# Designing a Nanobody Against an HPt Domain

The target is an HPt (histidine phosphotransfer) domain-containing protein from Planctomycetales.

Target sequence: MSELTVMRGYVYSSLGTDLDLGELVELFVSEIPARVAKLEEAWDSRDWDSLGRAAHQLKGAAGSYGFEELTPSLRKLDHSVRMEKPEEEIDEALAEARELCSRVRASGPE

Starting nanobody: QVQLVESGGGLVQAGDSLTLSCAASGRTENIPIMGWFRQHPGKEREFVASILFIFDTIYYADSVKGRFTISRDDVKNMVYLQMNSLKPEDTAVYYCAALARRSEFSEDAITLYWGQGTQVTVSS

This is the structural model for those sequences.
Amino acid sequence: MSELTVMRGYVYSSLGTDLDLGELVELFVSEIPARVAKLEEAWDSRDWDSLGRAAHQLKGAAGSYGFEELTPSLRKLDHSVRMEKPEEEIDEALAEARELCSRVRASGPE
Amino acid sequence: QVQLVESGGGLVQAGDSLTLSCAASGRTENIPIMGWFRQHPGKEREFVASILFIFDTIYYADSVKGRFTISRDDVKNMVYLQMNSLKPEDTAVYYCAALARRSEFSEDAITLYWGQGTQVTVSS
């Protein structure tokens, strides 16, 4: 039996074919680790207002830079905070968003 | 539809300052990003600066960092590029750009709008 889990692919911007936008998309992608760190920082301190705001803002930015694939996970996180879901549900939504954000790339290896 | 009109270009000496302006009109409610690009003679257009409205996040190309400042005026639907300490290598046509969506949901194409360009010439 296989010990190998299914590897998830990278997430690319829907803007990735436009010759003029590459550097802008790269700049957004470079900010993603810092944005995820803000989410985790707010979670660690149980600062729900900051967590909800940061999730909402990242959701909007991701859509604006053509990363619409991130939107469902970030919406789920934003919603779970605003609806005051149990902390376990918020943590699960955060983990899902973090994992997905970790696979974001500006362009392929080519 | 979005229309962008640049102004403020001209001929200046090395070390001078200039401010470029970009007026946005038309369907402006769904423009999350505006910015400036430039095209040197015989070269491809390159990124200069951008502002993402949702975070007020600003990016600069390394070649202009510390010398150029992008800003906005939401009331007037204006974006500005303050260019200080200008060098001859800043000589280019400067274009305002807007990244607009037809819908904030899912699969709608993001459309890149350009202004007409304004010439900046920096003599040594």
């Amino acid at each position: 039996m296989s010990e190998l889990t299914v590897m998830r692919g990278y997430v690319y911007s829907s803007l990735g074919t436009d010759l003029d936008l590459g550097e802008l998309v790269e700049l957004f992608v470079s900010e993603i680790p810092a944005r995820v760190a803000k989410l985790e920082e707010a979670w660690d301190s149980r600062d729900w207002d900051s967590l909800g705001r940061a999730a909402h803002q990242l959701k909007g930015a991701a859509g604006s830079y053509g990363f619409e694939e991130l939107t469902p996970s970030l919406r789920k996180l934003d919603h779970s905070v605003r609806m005051e879901k149990p902390e376990e549900e918020i943590d699960e939504a955060l983990a899902e968003a973090r994992e997905l954000c970790s696979r974001v790339r500006a362009s392929g290896p080519e | 539809q979005v229309q962008l009109v640049e102004s403020g270009g001209g001929l200046v000496q090395a070390g001078d300052s200039l401010t470029l302006s970009c007026a946005a009109s038309g369907r402006t409610e769904n423009i999350p990003i505006m910015g400036w690009f430039r095209q040197h003679p015989g070269k491809e257009r390159e990124f200069v600066a951008s502002i993402l409205f949702i975070f007020d996040t600003i990016y600069y190309a390394d070649s202009v960092k510390g010398r150029f400042t992008i800003s906005r005026d939401d009331v007037k639907n204006m974006v500005y590029l303050q260019m200080n300490s200008l060098k001859p290598e800043d000589t280019a046509v400067y274009y305002c750009a807007a990244l607009a969506r037809r819908s904030e949901f899912s699969e709608d194409a993001i459309t890149l709008y350009w202004g007409q360009g304004t010439q900046v010439t920096v003599s040594s």

Numbering is sequential along each chain, not by an antibody scheme. The site is mostly helical: one side presents Leu21, Leu24, Leu27 and Phe28 beside Glu31 and Arg35, and another runs from His56 to Tyr65. Loops contribute Leu15 and Asp20.

All structures and binding effects here are computed from models, not measured. Each mutant is built on the current lead, the best design so far, and compared with it. Mutations are always in the binder.

## 1. F55Q

F55Q ranks worse than the starting design. In CDR2, Phe55 rests against the target's Gln57; with glutamine, the complex has no reliable pose. A flexible amide may be a poor substitute for the broad aromatic face.

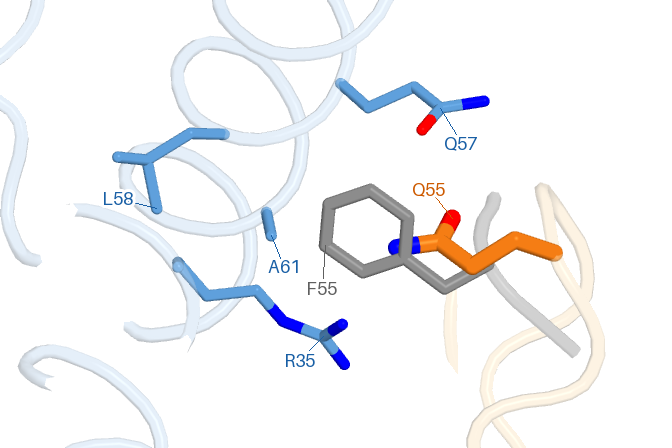
F55Q overlaid on the earlier pose near target Gln57 and Ala61, with the old side chain gray, the new one orange and target residues blue. Here and below, any dashes link polar atoms that lie close in one sampled model; the text goes by what most predictions agree on, which may be fewer bonds.

## 2. L112V

L112V gives a predicted gain and becomes the current lead. This CDR3 position packs against the target's Leu21 both before and after. Valine keeps the hydrophobic contact with a shorter side chain, but the contacts alone do not explain the improvement.

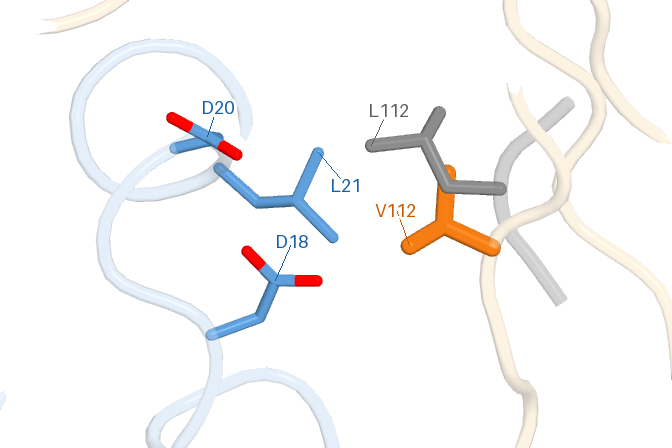
L112V beside target Asp18, Asp20 and Leu21.

## 3. L99I

L99I is predicted to destabilize the complex. In the current lead, Leu99 of CDR3 only grazes the target's Leu15, Leu24 and Ser64, whereas isoleucine packs against Leu15 and Leu21. Closer contact is thus no guarantee of benefit; branching near the backbone may suit the loop less well.

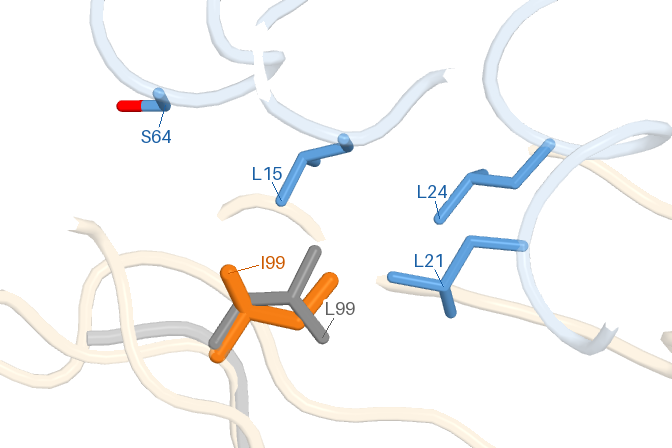
L99I among target Leu15, Leu21, Leu24 and Ser64.

## 4. S50I

S50I brings a large predicted loss. Ser50 in CDR2 lightly touches the target's Leu24 and Tyr65. Isoleucine packs on Leu24, but the binder's Tyr59 loses its packing with Leu24, Phe28 and Tyr65. The added bulk probably crowds a more valuable neighbor.

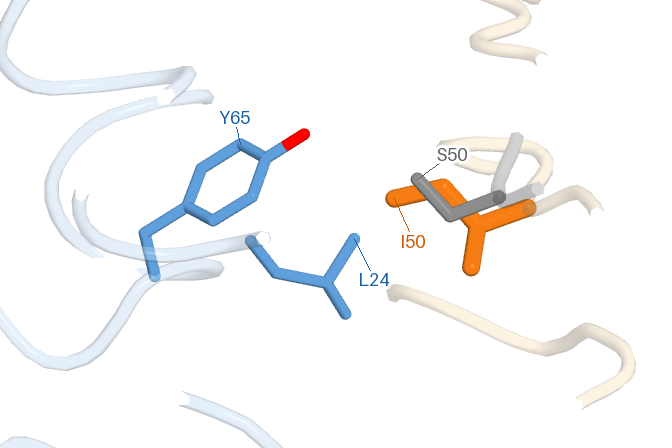
S50I near target Leu24 and Tyr65.

## 5. S50L/Y59Q

S50L/Y59Q ranks far worse. Before mutation, Tyr59 in CDR2 lies against the target's Leu24, Leu27, Phe28, Glu31 and Tyr65 and hydrogen-bonds to Glu31, while Ser50 makes only light contact. The mutant has no dependable pose. Crowding at 50 and removal of the ring at 59 could both contribute.

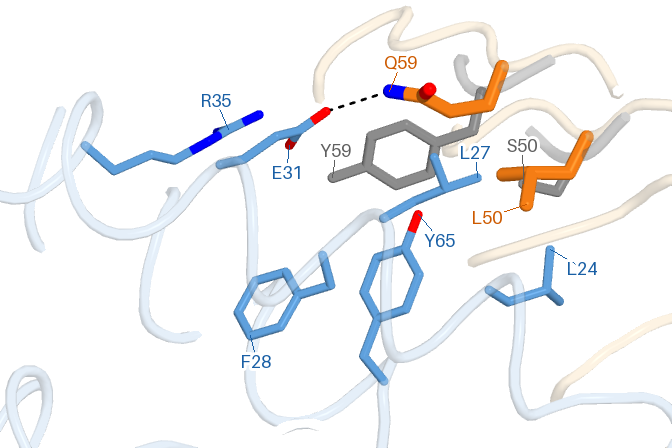
S50L/Y59Q with target Leu24, Leu27, Phe28, Glu31 and Tyr65.

## 6. L99Q

L99Q is predicted to destabilize the complex strongly. Leucine's light contacts with target Leu15, Leu24 and Ser64 give way to an uncertain binding pose. Glutamine may leave its amide short of hydrogen-bond partners in these largely nonpolar surroundings.

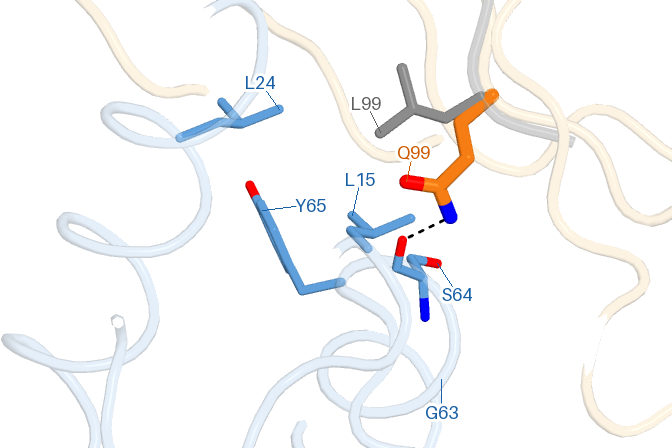
L99Q near target Leu15, Leu24 and Ser64.

## 7. Y59L

For Y59L, the predicted loss is large. Leucine still packs on the target's Phe28 and Tyr65, but gives up Leu24, Leu27 and Glu31, including the hydrogen bond. Hydrophobicity alone seems insufficient: tyrosine has the reach to span the patch and a hydroxyl for its polar edge.

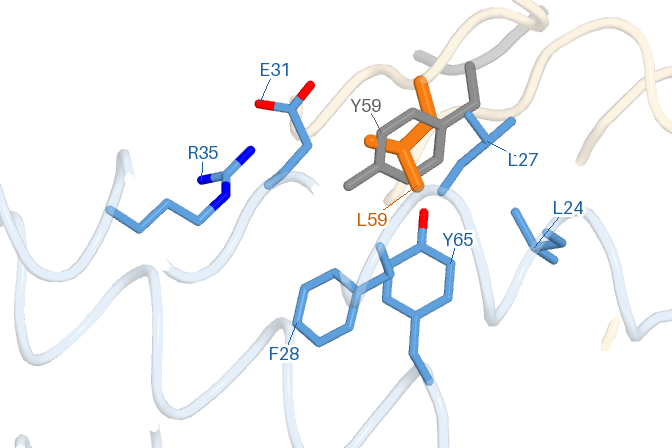
Y59L facing target Leu24, Leu27, Phe28, Glu31 and Tyr65.

## 8. I33M/L99Y

I33M/L99Y ranks far below the current lead. Ile33 in CDR1 normally sits against the target's Ser64 and Tyr65, with Leu99 brushing Leu15, Leu24 and Ser64. The mutant cannot be placed with confidence. Both replacements are longer and may fit poorly, but their effects cannot be separated.

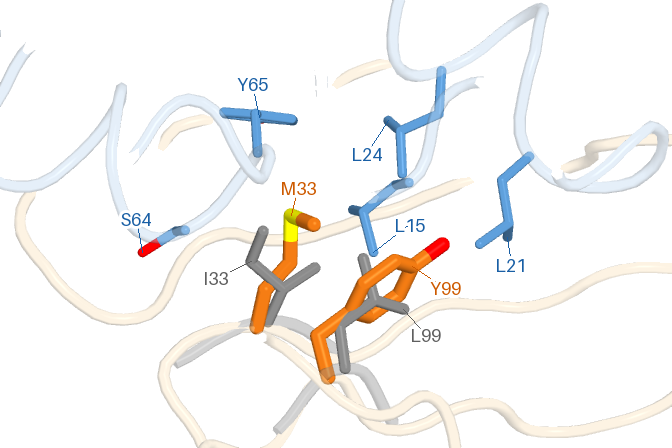
I33M/L99Y near target Leu15, Leu24, Ser64 and Tyr65.

## 9. P32L

P32L is predicted to stabilize the complex and joins L112V in the current lead. Both proline and leucine at this CDR1 position pack against the target's Ser64. Elsewhere, the binder's Leu99 gains packing on target Leu21. Releasing proline's backbone constraint may let the loops settle more favorably.

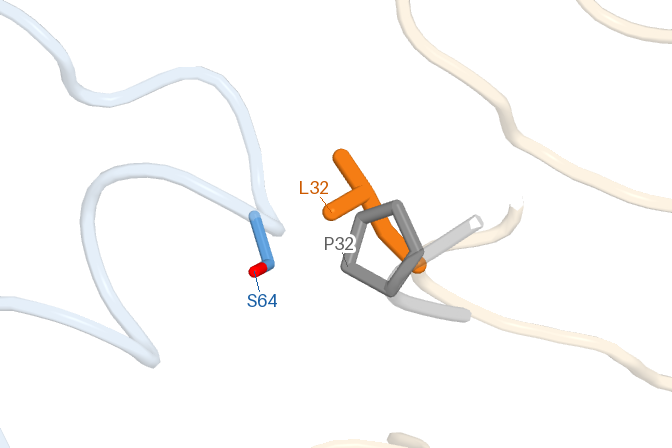
P32L beside target Ser64.

## 10. L52G/F55Y

L52G/F55Y produces a large predicted loss. Leu52 in CDR2 covers the target's Ala61, while glycine makes no consistent contact. Tyr55 keeps phenylalanine's packing on target His56 and Gln57 and adds a hydrogen bond to His56, but loses Gly60. The binder's Arg101 also loses its hydrogen bond to the backbone of target Gly63. A cavity at 52 is a plausible cause, though neither mutation is tested alone.

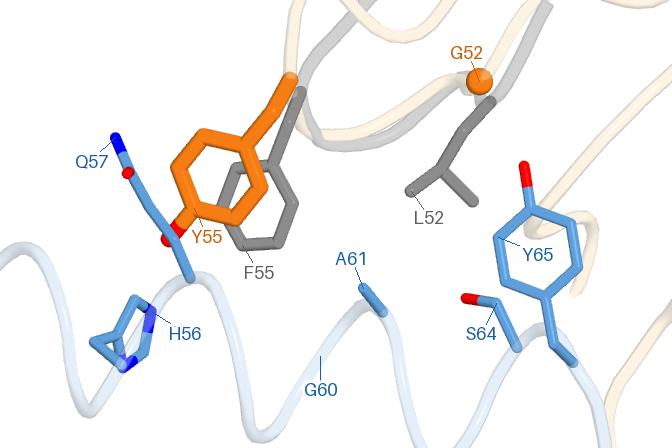
L52G/F55Y with target His56, Gln57, Gly60 and Ala61.

## 11. L52Q

L52Q ranks worse. Glutamine retains leucine's contact with the target's Ala61 and adds a hydrogen bond to Ser64. That bond may not repay the cost of stripping water from the amide and giving up leucine's shape.

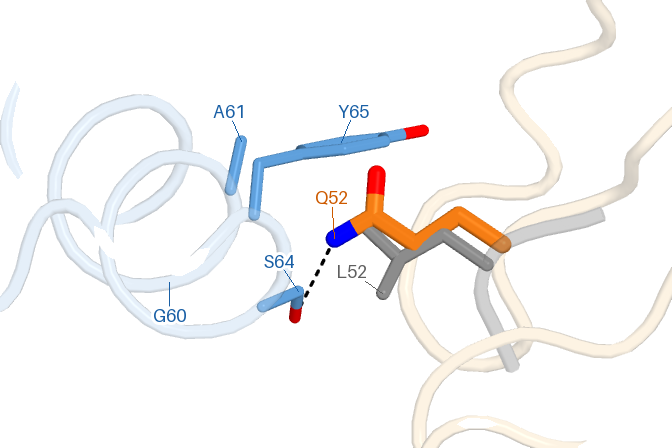
L52Q near target Ala61 and Ser64.

## 12. L52M

L52M is predicted to be strongly destabilizing. Where leucine packs on the target's Ala61, methionine leaves the complex without a trustworthy pose. Since methionine is also hydrophobic, this position appears to depend on leucine's compact, branched shape as well as its chemistry.

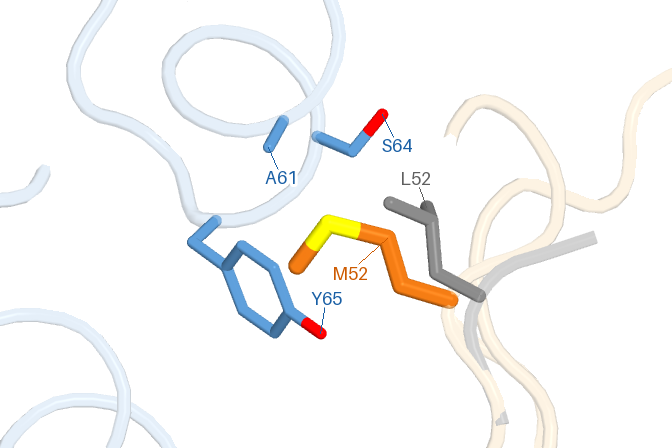
L52M overlaid on the earlier pose near target Ala61, Ser64 and Tyr65.

## 13. T57D/D108G

T57D/D108G yields a predicted gain, and both mutations enter the current lead. In CDR2, Thr57 only skims the target's Arg35 and Tyr65, whereas Asp57 forms a salt bridge with Arg35. In CDR3, Asp108 sits at the fringe of target Glu68, and glycine makes no lasting contact. Adding an attraction and removing a possible repulsion could each help, so neither takes sole credit.

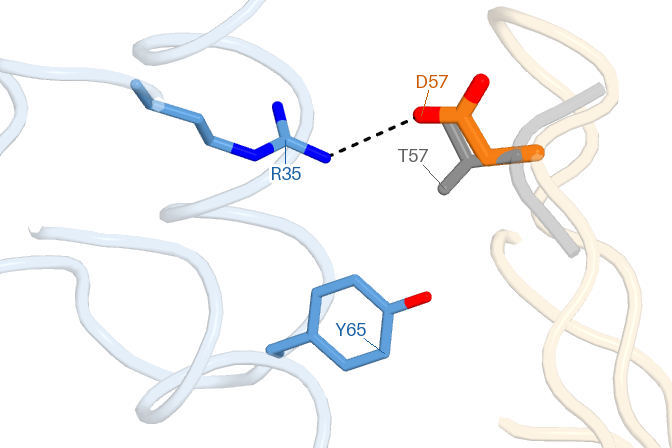
T57D beside target Arg35 and Tyr65.

## 14. I33R/Y59F

I33R/Y59F ranks far worse, with no reliable pose. Arginine puts a long, charged side chain where Ile33 packs on the target's Ser64 and Tyr65. Phenylalanine keeps the ring at 59 but lacks the hydroxyl for bonding to target Glu31. This pair cannot show how much the hydroxyl itself matters.

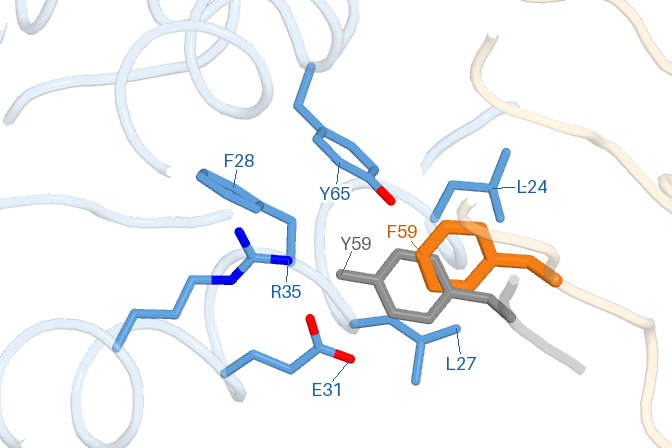
Y59F near target Leu24, Leu27, Phe28, Glu31 and Tyr65.

## 15. L32Y/F55V

A large predicted loss follows L32Y/F55V. Tyr32 keeps leucine's packing on the target's Ser64 and adds a hydrogen bond to its backbone. Val55 barely reaches target Gln57, where phenylalanine covers His56, Gln57 and Gly60. Elsewhere, the binder's Leu52 gains packing on target Ser64 and Tyr65, and Tyr59 gains a hydrogen bond to Arg35. Losing the ring at 55 may outweigh these additions, although Tyr32 could also be responsible.

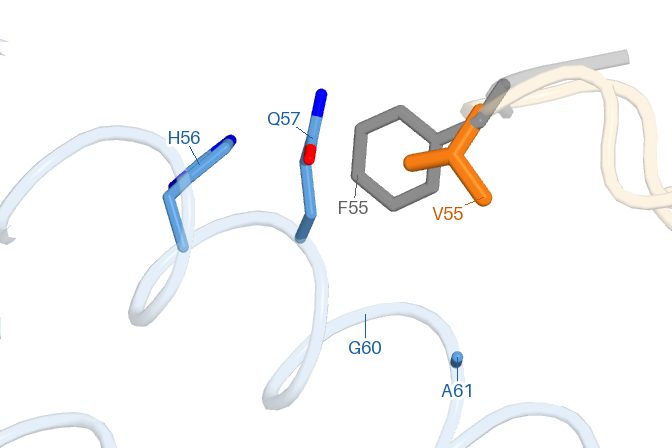
F55V facing target His56, Gln57 and Gly60.

## 16. Y59R

Y59R is predicted to destabilize the complex greatly. Arginine forms a salt bridge with the target's Glu31, but loses tyrosine's packing across the hydrophobic patch and brings a positive charge close to target Arg35. The salt bridge seems poor compensation for both costs.

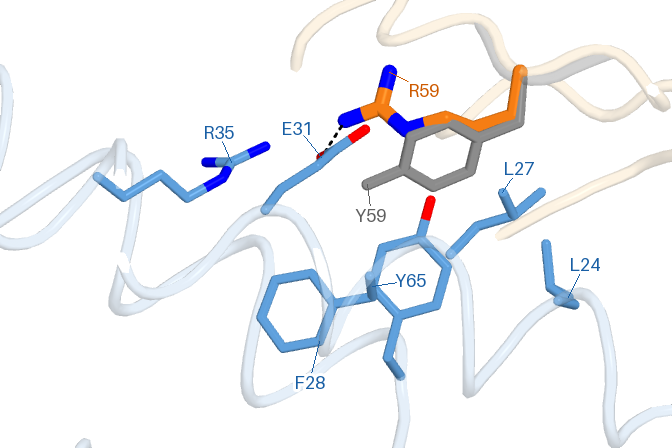
Y59R near target Phe28, Glu31 and Arg35.

## What the target wants from a binder

The best design carries P32L, T57D, D108G and L112V. It ranks far better than the start, and its interface is predicted with confidence.

Final nanobody: QVQLVESGGGLVQAGDSLTLSCAASGRTENILIMGWFRQHPGKEREFVASILFIFDDIYYADSVKGRFTISRDDVKNMVYLQMNSLKPEDTAVYYCAALARRSEFSEGAITVYWGQGTQVTVSS

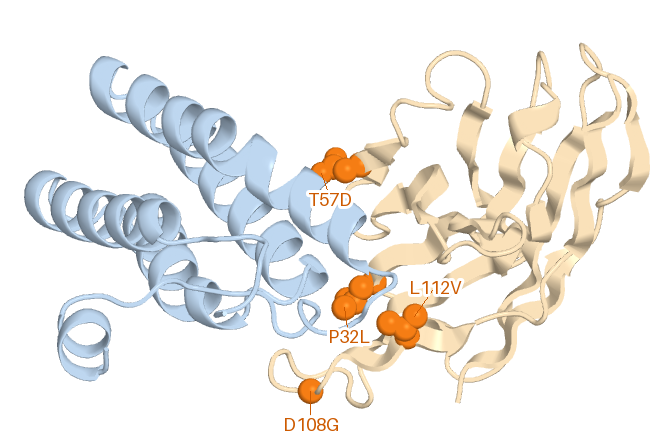
The final complex, with the target pale blue, the binder pale orange and side chains that differ from the start as orange spheres.

The predictions favor aromatic side chains at binder positions 59 and 55: tyrosine to span the target's Leu24, Leu27, Phe28 and Tyr65 while bonding to Glu31, and phenylalanine to cover His56, Gln57 and Gly60. Around them, they favor well-fitted aliphatic residues, with binder Leu52 on Ala61, Leu32 on Ser64, and Leu99 and Val112 on Leu21. Position 50 seems best left small. Binder Ile33, changed only in paired mutants, remains against Ser64 and Tyr65.

In the final model, charges pair up: binder Asp57 with target Arg35, Arg101 with Glu68, and Arg45 with Asp20. Of these binder residues, only Asp57 comes from a mutation, made together with Gly108. The framework's Phe37, Phe47 and Trp114 add packing along the target's Asp20 to Leu27 stretch, but are never varied.

The predictions argue against bulk at 50, glutamine at 52, 55 or 99, and positive charge at 59. Even conservative swaps at 52 and 99 rank worse, and a new hydrogen bond or salt bridge is not favored when it comes at the expense of well-matched packing.